# Substitutions in a minibinder against ribosomal protein uL10

The target was large ribosomal subunit protein uL10 from a Deltaproteobacteria bacterium.

Target sequence: MLRKQKEKIVNELHEQIKGSRLIIFTTYTGLNVENMTNLRSSLREAESGFRVVKNTLMKKAAQETDLEHLEEKYFEGPSAILFTSEDPIKPCKVLQEFIKENKQVEIKGGILDGKVLSIDKIKELASLPSREVLLVRLLFLLQASKQGLVNVLMGVPQRLVMVLEAIKKKKES

Starting binder sequence: SEEEIEALIDELAELIIKLLKIEDPESEAYKRQYRRVRRAARRLLRVMERAGPKNPNRKAIAAVIRQLLMQ

In silico complex, binder last:
């Protein structure tokens, strides 16, 4: 590979790192062309991408980014990155489902908004509830610290009543 | 301070109530209100983290705020 070609790839990776909120490092050993194409297609639907990277080029691209101080283990062996700029939850769900059927793929770790994520934390992201569920849950907690459950219900729109009833029904099951 | 935390709790609750009354999550009004909610949530989280965990309710509030801010 020519020096100019390597420099172009490093620049592309550098810009991609800077534009991403989430980057997950994985292996890709044992994936055939069909499996790789299916993963890329599923991730594209989640507004995300998947790219096989050369470790030496990725290390260079990581300089002056959130990835600069990552442990050496992320750059050892066959490496691929999952990257996304906005919603980190959808691509994590896609990746977890893909790994269930392609167990030769292993998650090495990741970075979200400049913070290192463990493998367990990435799995947790895949299971997070929706924005509206989180907002209702937060509102309940904020109000409950003061006056109890009755006061939480007094100003609640009908849409929120339906969400609360769904949460209640789920606990009873 | 405890007074600051209680005021931020009240502010965040009011902002969330206003957000949930907006019917279309894709509207600019919803997006503007959601940004206000996120700012208030981050401020409350920061103040609570400085004060340290006081009780299980505040731990739960902090945990849900962290999950919300990931999205």
């Amino acid at each position: 590979m020519l020096r100019k070609q390597k420099e172009k790839i490093v620049n592309e990776l550098h810009e991609q790192i800077k534009g991403s909120r989430l980057i997950i490092f994985t292996t890709y050993t044992g994936l055939n062309v069909e499996n790789m194409t299916n993963l890329r297609s599923s991730l594209r639907e989640a507004e995300s991408g998947f790219r096989v990277v050369k470790n030496t080029l990725m290390k260079k691209a990581a300089q002056e980014t959130d990835l600069e101080h990552l442990e050496e283990k992320y750059f050892e062996g066959p490496s691929a990155i999952l990257f996304t700029s906005e919603d980190p939850i959808k691509p994590c769900k896609v990746l977890q489902e893909f790994i269930k059927e392609n167990k030769q793929v292993e998650i090495k770790g990741g970075i979200l908004d400049g913070k290192v994520l463990s493998i367990d934390k990435i799995k947790e992201l895949a299971s997070l509830p929706s924005r509206e569920v989180l907002l209702v849950r937060l509102l309940f907690l904020l109000q409950a610290s003061k006056q109890g459950l009755v006061n939480v219900l007094m100003g609640v729109p009908q849409r929120l009543v339906m969400v609360l009833e769904a949460i209640k029904k789920k606990k009873e099951s | 301070s405890e007074e600051e935390i209680e005021a931020l709790i009240d502010e965040l609750a009011e902002l969330i109530i206003k957000l949930l009354k907006i019917e279309d999550p894709e509207s600019e009004a919803y997006k503007r209100q959601y940004r206000r909610v996120r700012r208030a949530a981050r401020r409350l989280l920061r103040v609570m983290e400085r004060a340290g965990p006081k009780n299980p309710n505040r731990k739960a509030i902090a945990a849900v705020i962290r999950q919300l801010l990931m999205q």

All structures and outcomes here were predicted by a model rather than measured, and real binding may differ.

1. The starting design served as the first template, and received valine in place of Ala13 and lysine in place of Glu26. Ala13, in helix 1, had rested on target Leu142, while Glu26, in the following loop, had no lasting partner. Computed binding was essentially unchanged. Val13 also reached target Leu139 and Gln143, and Lys26 grazed target Glu47, but these added contacts brought no evident gain, so the template stayed.

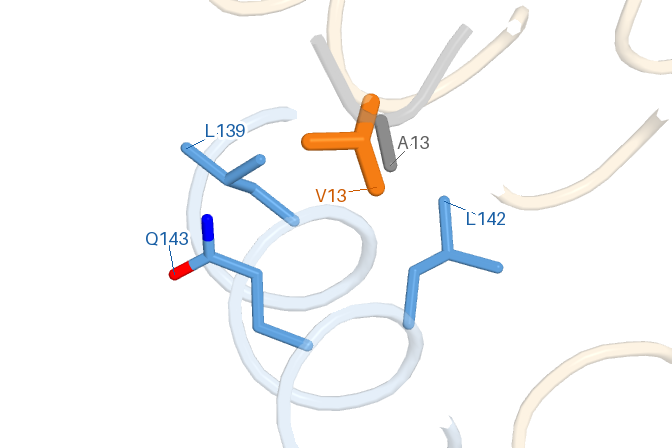
Valine in place of Ala13 beside target Leu139, Leu142 and Gln143, with the old side chain gray, the new one orange and target residues blue. These views use one predicted model apiece and draw its polar contacts as dashes; the discussion ignores those that don't recur across predictions.

2. Next came phenylalanine in place of Tyr30 in helix 2 and alanine in place of Gln67 in helix 3. Tyr30 had brushed target Arg131 and Leu135, and Gln67 had lain against target Leu128 and Leu134. The variant scored level with the template and was set aside. Phe30 settled against Arg131 and Ala67 kept the glutamine's partners, suggesting that the amide at 67 contributed little.

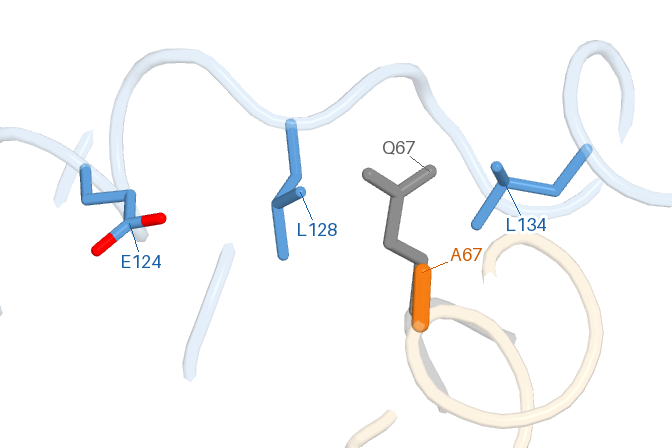
Alanine in place of Gln67, with target Glu124, Leu128 and Leu134.

3. This variant carried valine in place of Leu12 in helix 1 and histidine in place of the C-terminal Gln71. Leu12 had touched target Leu142; Gln71 had met target Ile89 and hydrogen-bonded to target Arg21 and the Pro129 backbone. Computed binding went up, and the variant became the template. Both new residues kept those contacts, while His71 added a hydrogen bond to target Asp87 and packing against target Asp87, Ser130 and Arg131. A ring able both to pack and to hydrogen-bond plausibly suited this partly polar site, although its effect was not separated from the valine's.

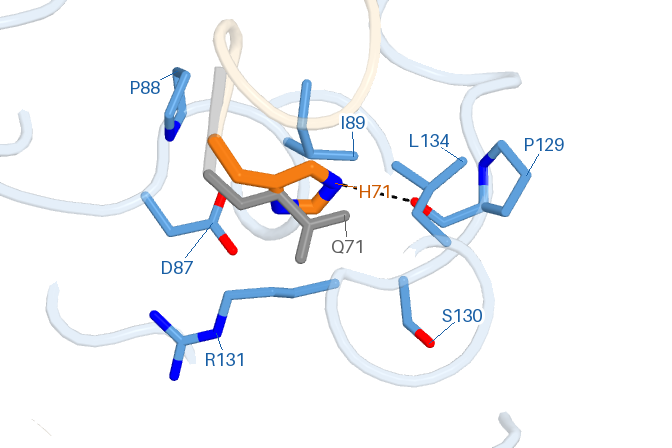
Histidine in place of Gln71, among target Asp87, Ile89, Pro129, Ser130 and Arg131.

4. Lysine went in place of both Ile9 and Glu26. Ile9, in helix 1, had leaned on target Leu142, and Glu26 now lay near the similarly charged target Glu47. The pair was predicted to boost binding and was carried forward. Lys9 stayed on Leu142, while Lys26 lay against Glu47 and hydrogen-bonded to the backbone of target Glu45. Binder Lys31 gained a salt bridge to Glu47 and binder Tyr30 a hydrogen bond to target Glu132, though binder Met70 lost its backbone bond to target Arg21. Relief of charge repulsion may have helped, but Lys26 had brought no gain in variant 1, so the accompanying substitutions probably mattered.

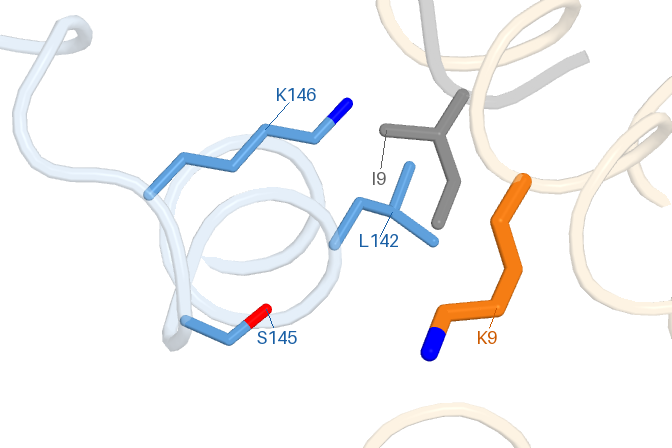
Lysine in place of Ile9, near target Leu142, Ser145 and Lys146.

5. Methionine in place of Ala13 was paired with serine in place of Ala60 in helix 3. Ala13 had contacted target Leu142 and Gln143, and Ala60 target Leu141. Predicted binding held steady, and neither substitution was kept. Met13 extended to target Leu139 and Lys146, and Ser60 remained on Leu141. As with valine earlier, position 13 seemed to accept extra bulk without profiting from it.

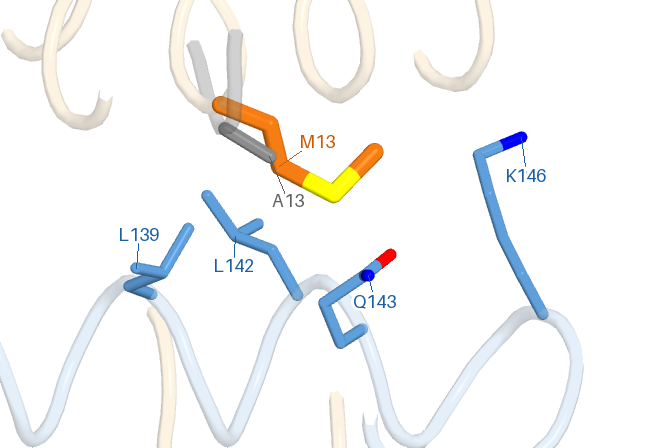
Methionine in place of Ala13, with target Leu139, Leu142, Gln143 and Lys146.

6. Helix 3 received leucine in place of Ala60 and isoleucine in place of Val64. Both old residues had touched target Leu141, with Val64 also meeting target Leu134 and Leu138. The variant scored about the same as the template, which was retained. Those contacts persisted and Ile64 added target Arg137, but binder Asn57 lost a hydrogen bond to the Leu141 backbone. Small gains and losses may have cancelled.

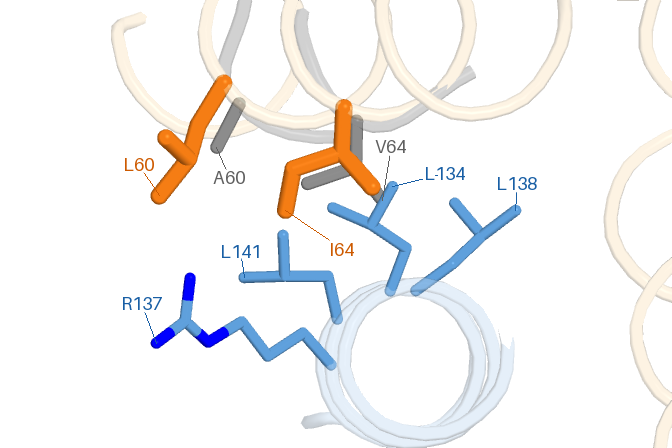
Isoleucine in place of Val64 and leucine in place of Ala60, with target Leu134, Arg137, Leu138 and Leu141.

7. Proline in place of Glu23, in the loop after helix 1, came with methionine in place of Ala60. Glu23 had only skimmed target Arg159, and Ala60 had sat on target Leu141. Computed binding hardly moved, leaving the template as it was. Pro23 found no steady partner, and binder Leu20 lost touch with target Val136. Met60 still met only Leu141, so its extra length apparently went unused.

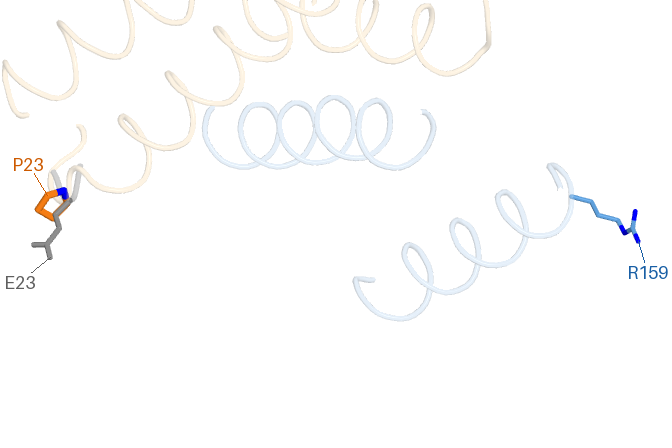
Proline in place of Glu23, shown with target Arg159.

8. The substitutions here were alanine in place of Glu23, at the fringe of target Arg159, and leucine in place of Ile61, which had packed from helix 3 against target Leu141 and Leu142. No real change in binding was predicted, and the template stood. Ala23 made a backbone hydrogen bond to Arg159, and Leu61 held the same leucines, as might be expected of a hydrophobic isomer.

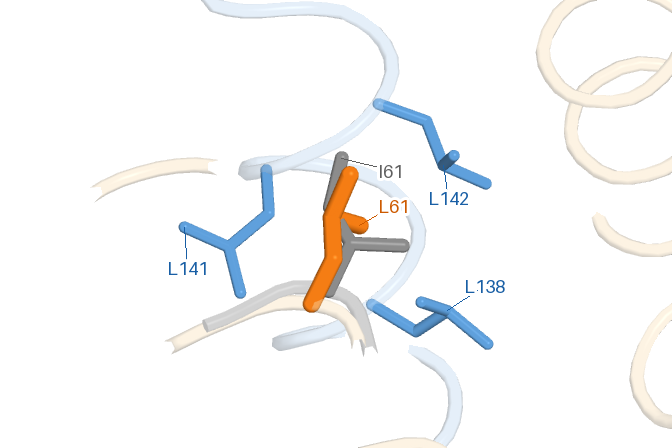
Leucine in place of Ile61, beside target Leu138, Leu141 and Leu142.

9. Glutamine in place of Glu23 was combined with histidine in place of Tyr34 in helix 2. Glu23 had lightly touched target Arg159, and Tyr34 had lain along target Arg131. This variant scored on a par with the template and was not adopted. Gln23 reached target Pro157, while His34 and binder Tyr30 both contacted Arg131. A smaller ring could apparently do the job of Tyr34.

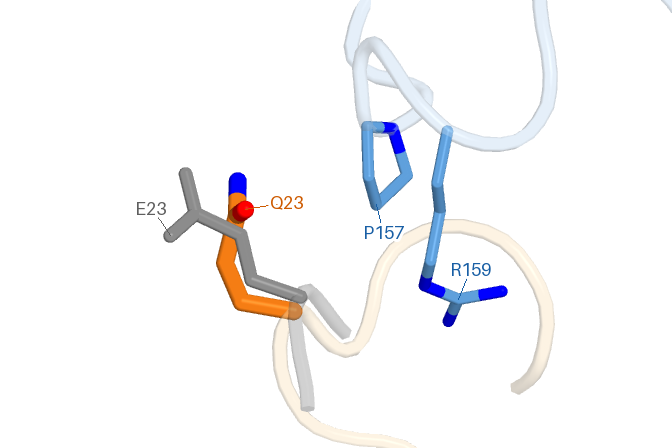
Glutamine in place of Glu23, near target Pro157 and Arg159.

10. Arginine went in place of Glu23 and tryptophan in place of Tyr30. The glutamate had made only glancing contact with target Arg159, whereas the tyrosine had hydrogen-bonded to target Glu132. Computed binding went down, and the pair was dropped. Trp30 rested on target Arg131 without that bond, and Arg23 had no stable partner. Packing of binder Leu20 on target Val136 and of binder Lys26 on target Glu47 also disappeared. Trading the tyrosine hydroxyl for a bulkier ring may have unsettled this region, though the arginine could have contributed.

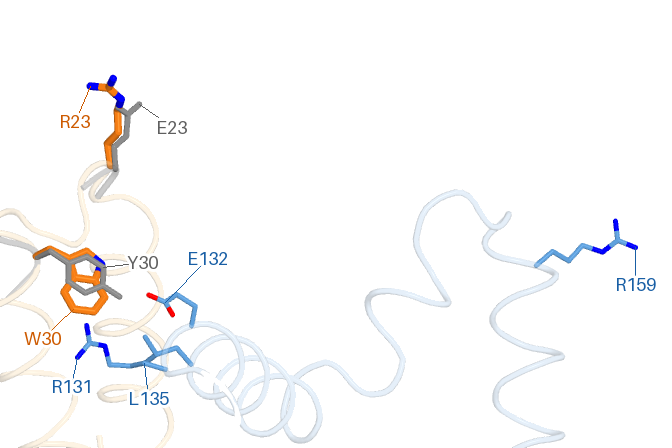
Tryptophan in place of Tyr30 and arginine in place of Glu23, with target Arg131, Glu132, Leu135 and Arg159.

11. Tryptophan in place of Tyr34 was accompanied by leucine in place of Ile65 in helix 3. The old residues had packed against target Arg131 and Leu138, respectively. The variant scored above the template and replaced it. Each new residue kept the same partner, and binder Leu68 gained contact with target Leu134. The broader indole may have covered the arginine better, or the leucine may have let helix 3 sit more snugly; the contacts did not distinguish these explanations.

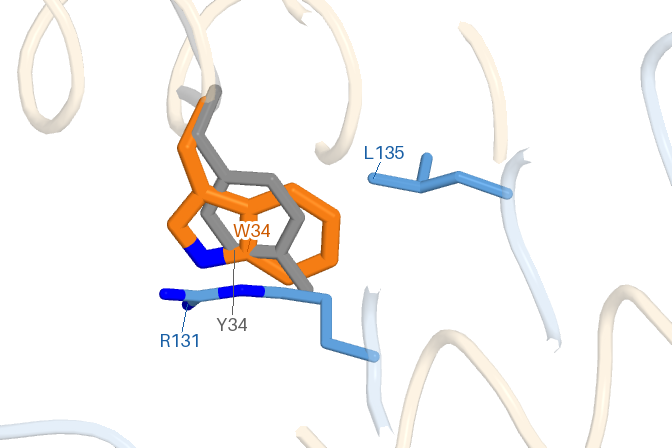
Tryptophan in place of Tyr34, beside target Arg131 and Leu135.

12. The new template received valine in place of Ala60 and threonine in place of Ile61. Both old residues had touched target Leu141, and Ile61 also target Leu142. Computed binding stayed about level, so neither was retained. Val60 kept Leu141, but the smaller, polar Thr61 only grazed the nearby leucines. Binder Asn57 lost its bond to the Leu141 backbone, while binder Ala13 picked up target Gln143. Close packing at 61 seemed dispensable, at least beside a larger residue at 60.

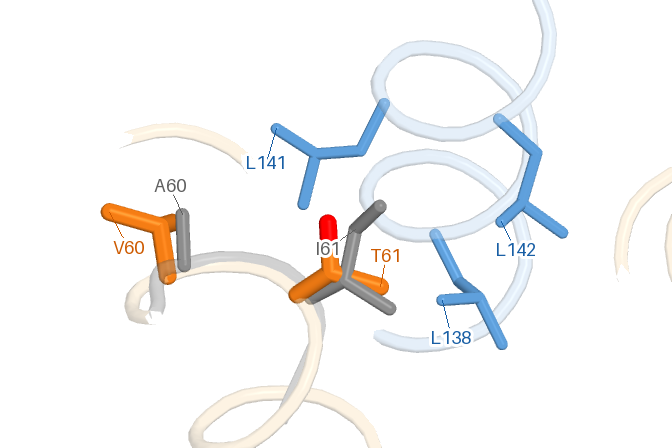
Threonine in place of Ile61 and valine in place of Ala60, with target Leu138, Leu141 and Leu142.

13. Arginine in place of Glu23 recurred, now with asparagine in place of Gln67. In this template Glu23 had touched target Pro157 and made a backbone hydrogen bond to target Arg159, and Gln67 had met target Leu128 and Leu134. The variant scored alongside the template, which remained. Arg23 kept only the backbone bond, and Asn67 kept both leucines. This tolerance of arginine pointed toward Trp30 as the liability in variant 10, although the templates differed.

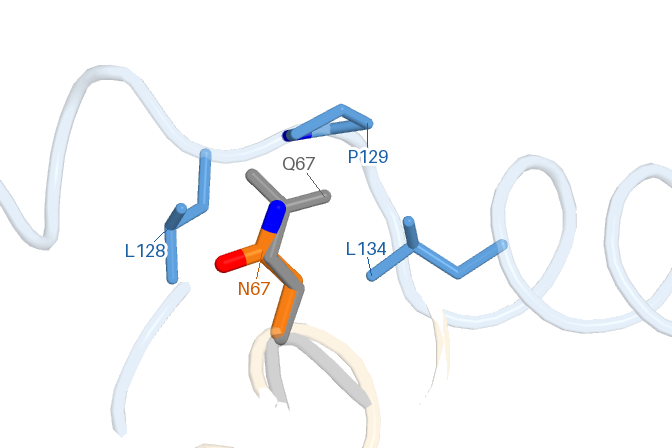
Asparagine in place of Gln67, with target Leu128, Pro129 and Leu134.

14. This variant had lysine in place of Arg38 in helix 2 and histidine in place of Val64. Arg38 had stood near the likewise positive target Arg21, and Val64 had nestled among target Leu134, Leu138 and Leu141. Predicted binding was little altered, and the template was kept. Lys38 preserved the like-charge pairing, while His64 contacted target Arg137 and Leu141. Binder Leu68 left Leu134, and binder Lys26 lost its bond to target Glu45. The contacts did not explain why these losses cost so little.

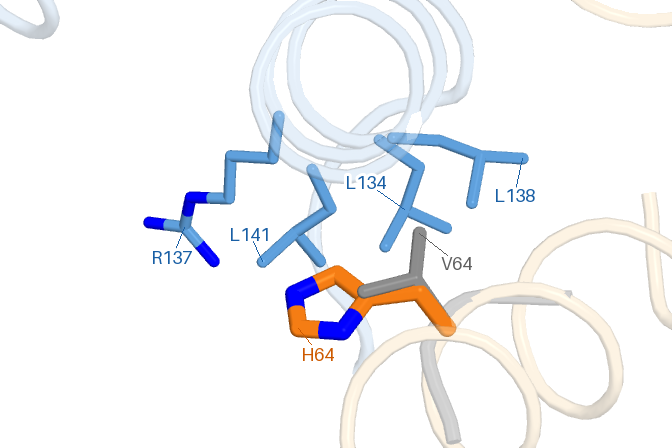
Histidine in place of Val64, among target Leu134, Arg137, Leu138 and Leu141.

15. Aspartate in place of Trp34 was joined by leucine in place of Met70, at the end of helix 3. Trp34 had lain against target Arg131, and Met70 against target Leu125 and Leu128. The substitutions were predicted to diminish binding and were discarded. Asp34 formed a salt bridge with Arg131, which also met binder Leu68 and came near the positive binder Arg38. Leu70 made a backbone hydrogen bond to target Arg21 but lost the leucines, and binder Lys26 and Tyr30 lost their holds on target Glu45, Glu47 and Glu132. The new interactions apparently could not repay the lost packing and hydrogen bonds.

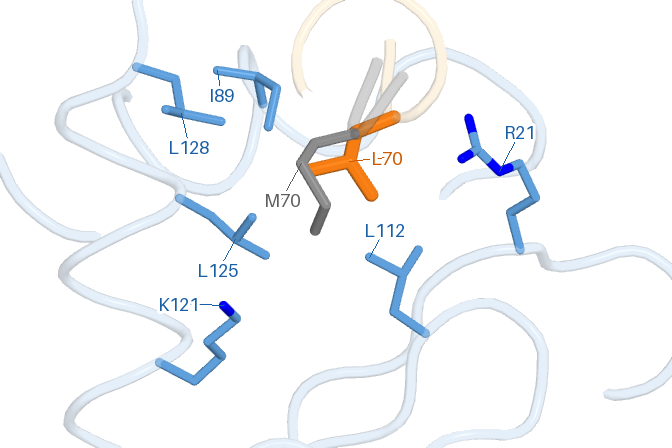
Leucine in place of Met70, with target Arg21, Ile89, Leu125 and Leu128.

16. Helix 3 took alanine in place of Val64 and tryptophan in place of Leu68. Val64 had contacted target Leu134, Leu138 and Leu141, and Leu68 target Leu134 and Leu135. Computed binding went down sharply, and the template stayed. Ala64 scarcely reached Leu138 and Leu141, while Trp68 kept the leucine's partners. Binder Met70 regained its backbone bond to target Arg21, but binder Lys26 and Tyr30 again parted from the target's glutamates. A gap at 64, crowding at 68, or both may have shifted the binder.

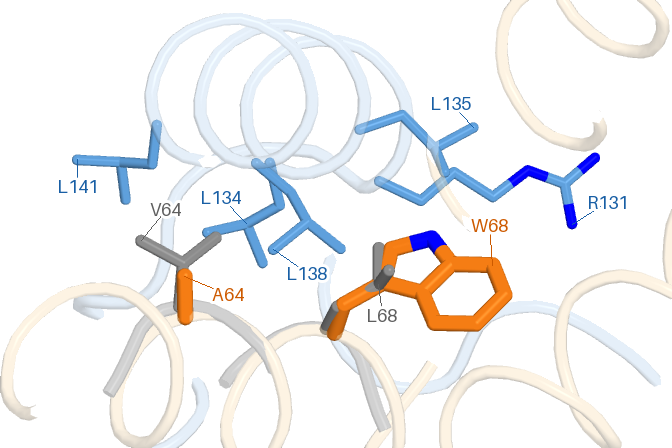
Tryptophan in place of Leu68 and alanine in place of Val64, with target Arg131, Leu134, Leu135, Leu138 and Leu141.

17. Helix 1 received glutamate in place of Lys9 and arginine in place of Lys21. Lys9 had rested on target Leu142, and Lys21 had brushed target Met154, Gly155 and Pro157. The variant scored much like the template and was not taken up. Glu9 stayed on Leu142, binder Arg21 grazed only Met154, and binder Asn57 lost its bond to the backbone of target Leu141. A positive charge at 9 therefore seemed unlikely to explain the gain in variant 4.

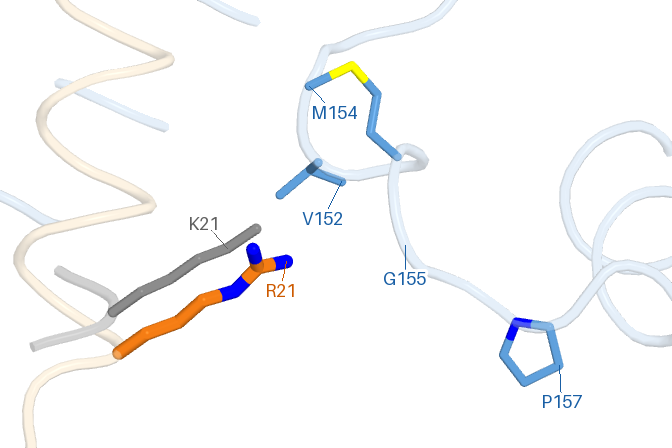
Arginine in place of binder Lys21, near target Val152, Met154, Gly155 and Pro157.

The best design was variant 11, whose computed binding was far above that of the start. It carried Lys9, Val12, Lys26, Trp34, Leu65 and His71.

Final binder sequence: SEEEIEALKDEVAELIIKLLKIEDPKSEAYKRQWRRVRRAARRLLRVMERAGPKNPNRKAIAAVLRQLLMH

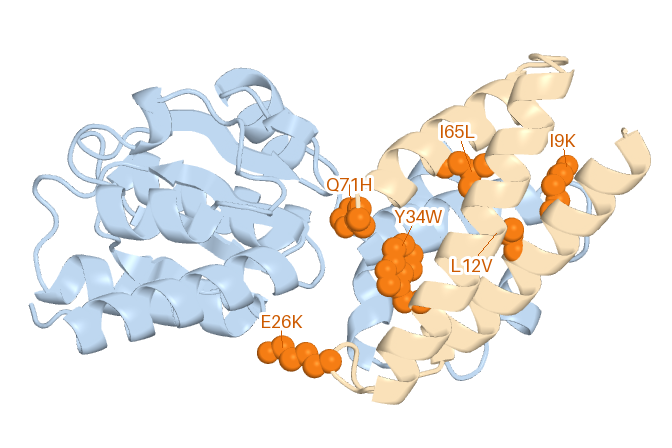
The final complex, with the target pale blue, the binder pale orange and the side chains that differ from the start as orange spheres.

The predictions favored a largely aliphatic binder face against the target's leucine-rich helix, from Leu134 to Leu142. Binder positions 12, 13, 16, 17, 19 and 20 supplied it from helix 1, and 60, 61, 64, 65 and 68 from helix 3, with Met70 extending it to target Leu125 and Leu128. Larger side chains at 13 and 60 brought no gain, and 23 and 67 accepted varied chemistry.

Around that face, the favored binder had Lys26 and Lys31 near target Glu47, Tyr30 hydrogen-bonded to target Glu132, an aromatic ring at 34 against target Arg131, and His71 beside target Asp87. Because substitutions came in pairs, these individual preferences remain inferences. The combinations to avoid, by prediction, were tryptophan at 30 with arginine at 23, aspartate at 34 with leucine at 70, and above all alanine at 64 with tryptophan at 68.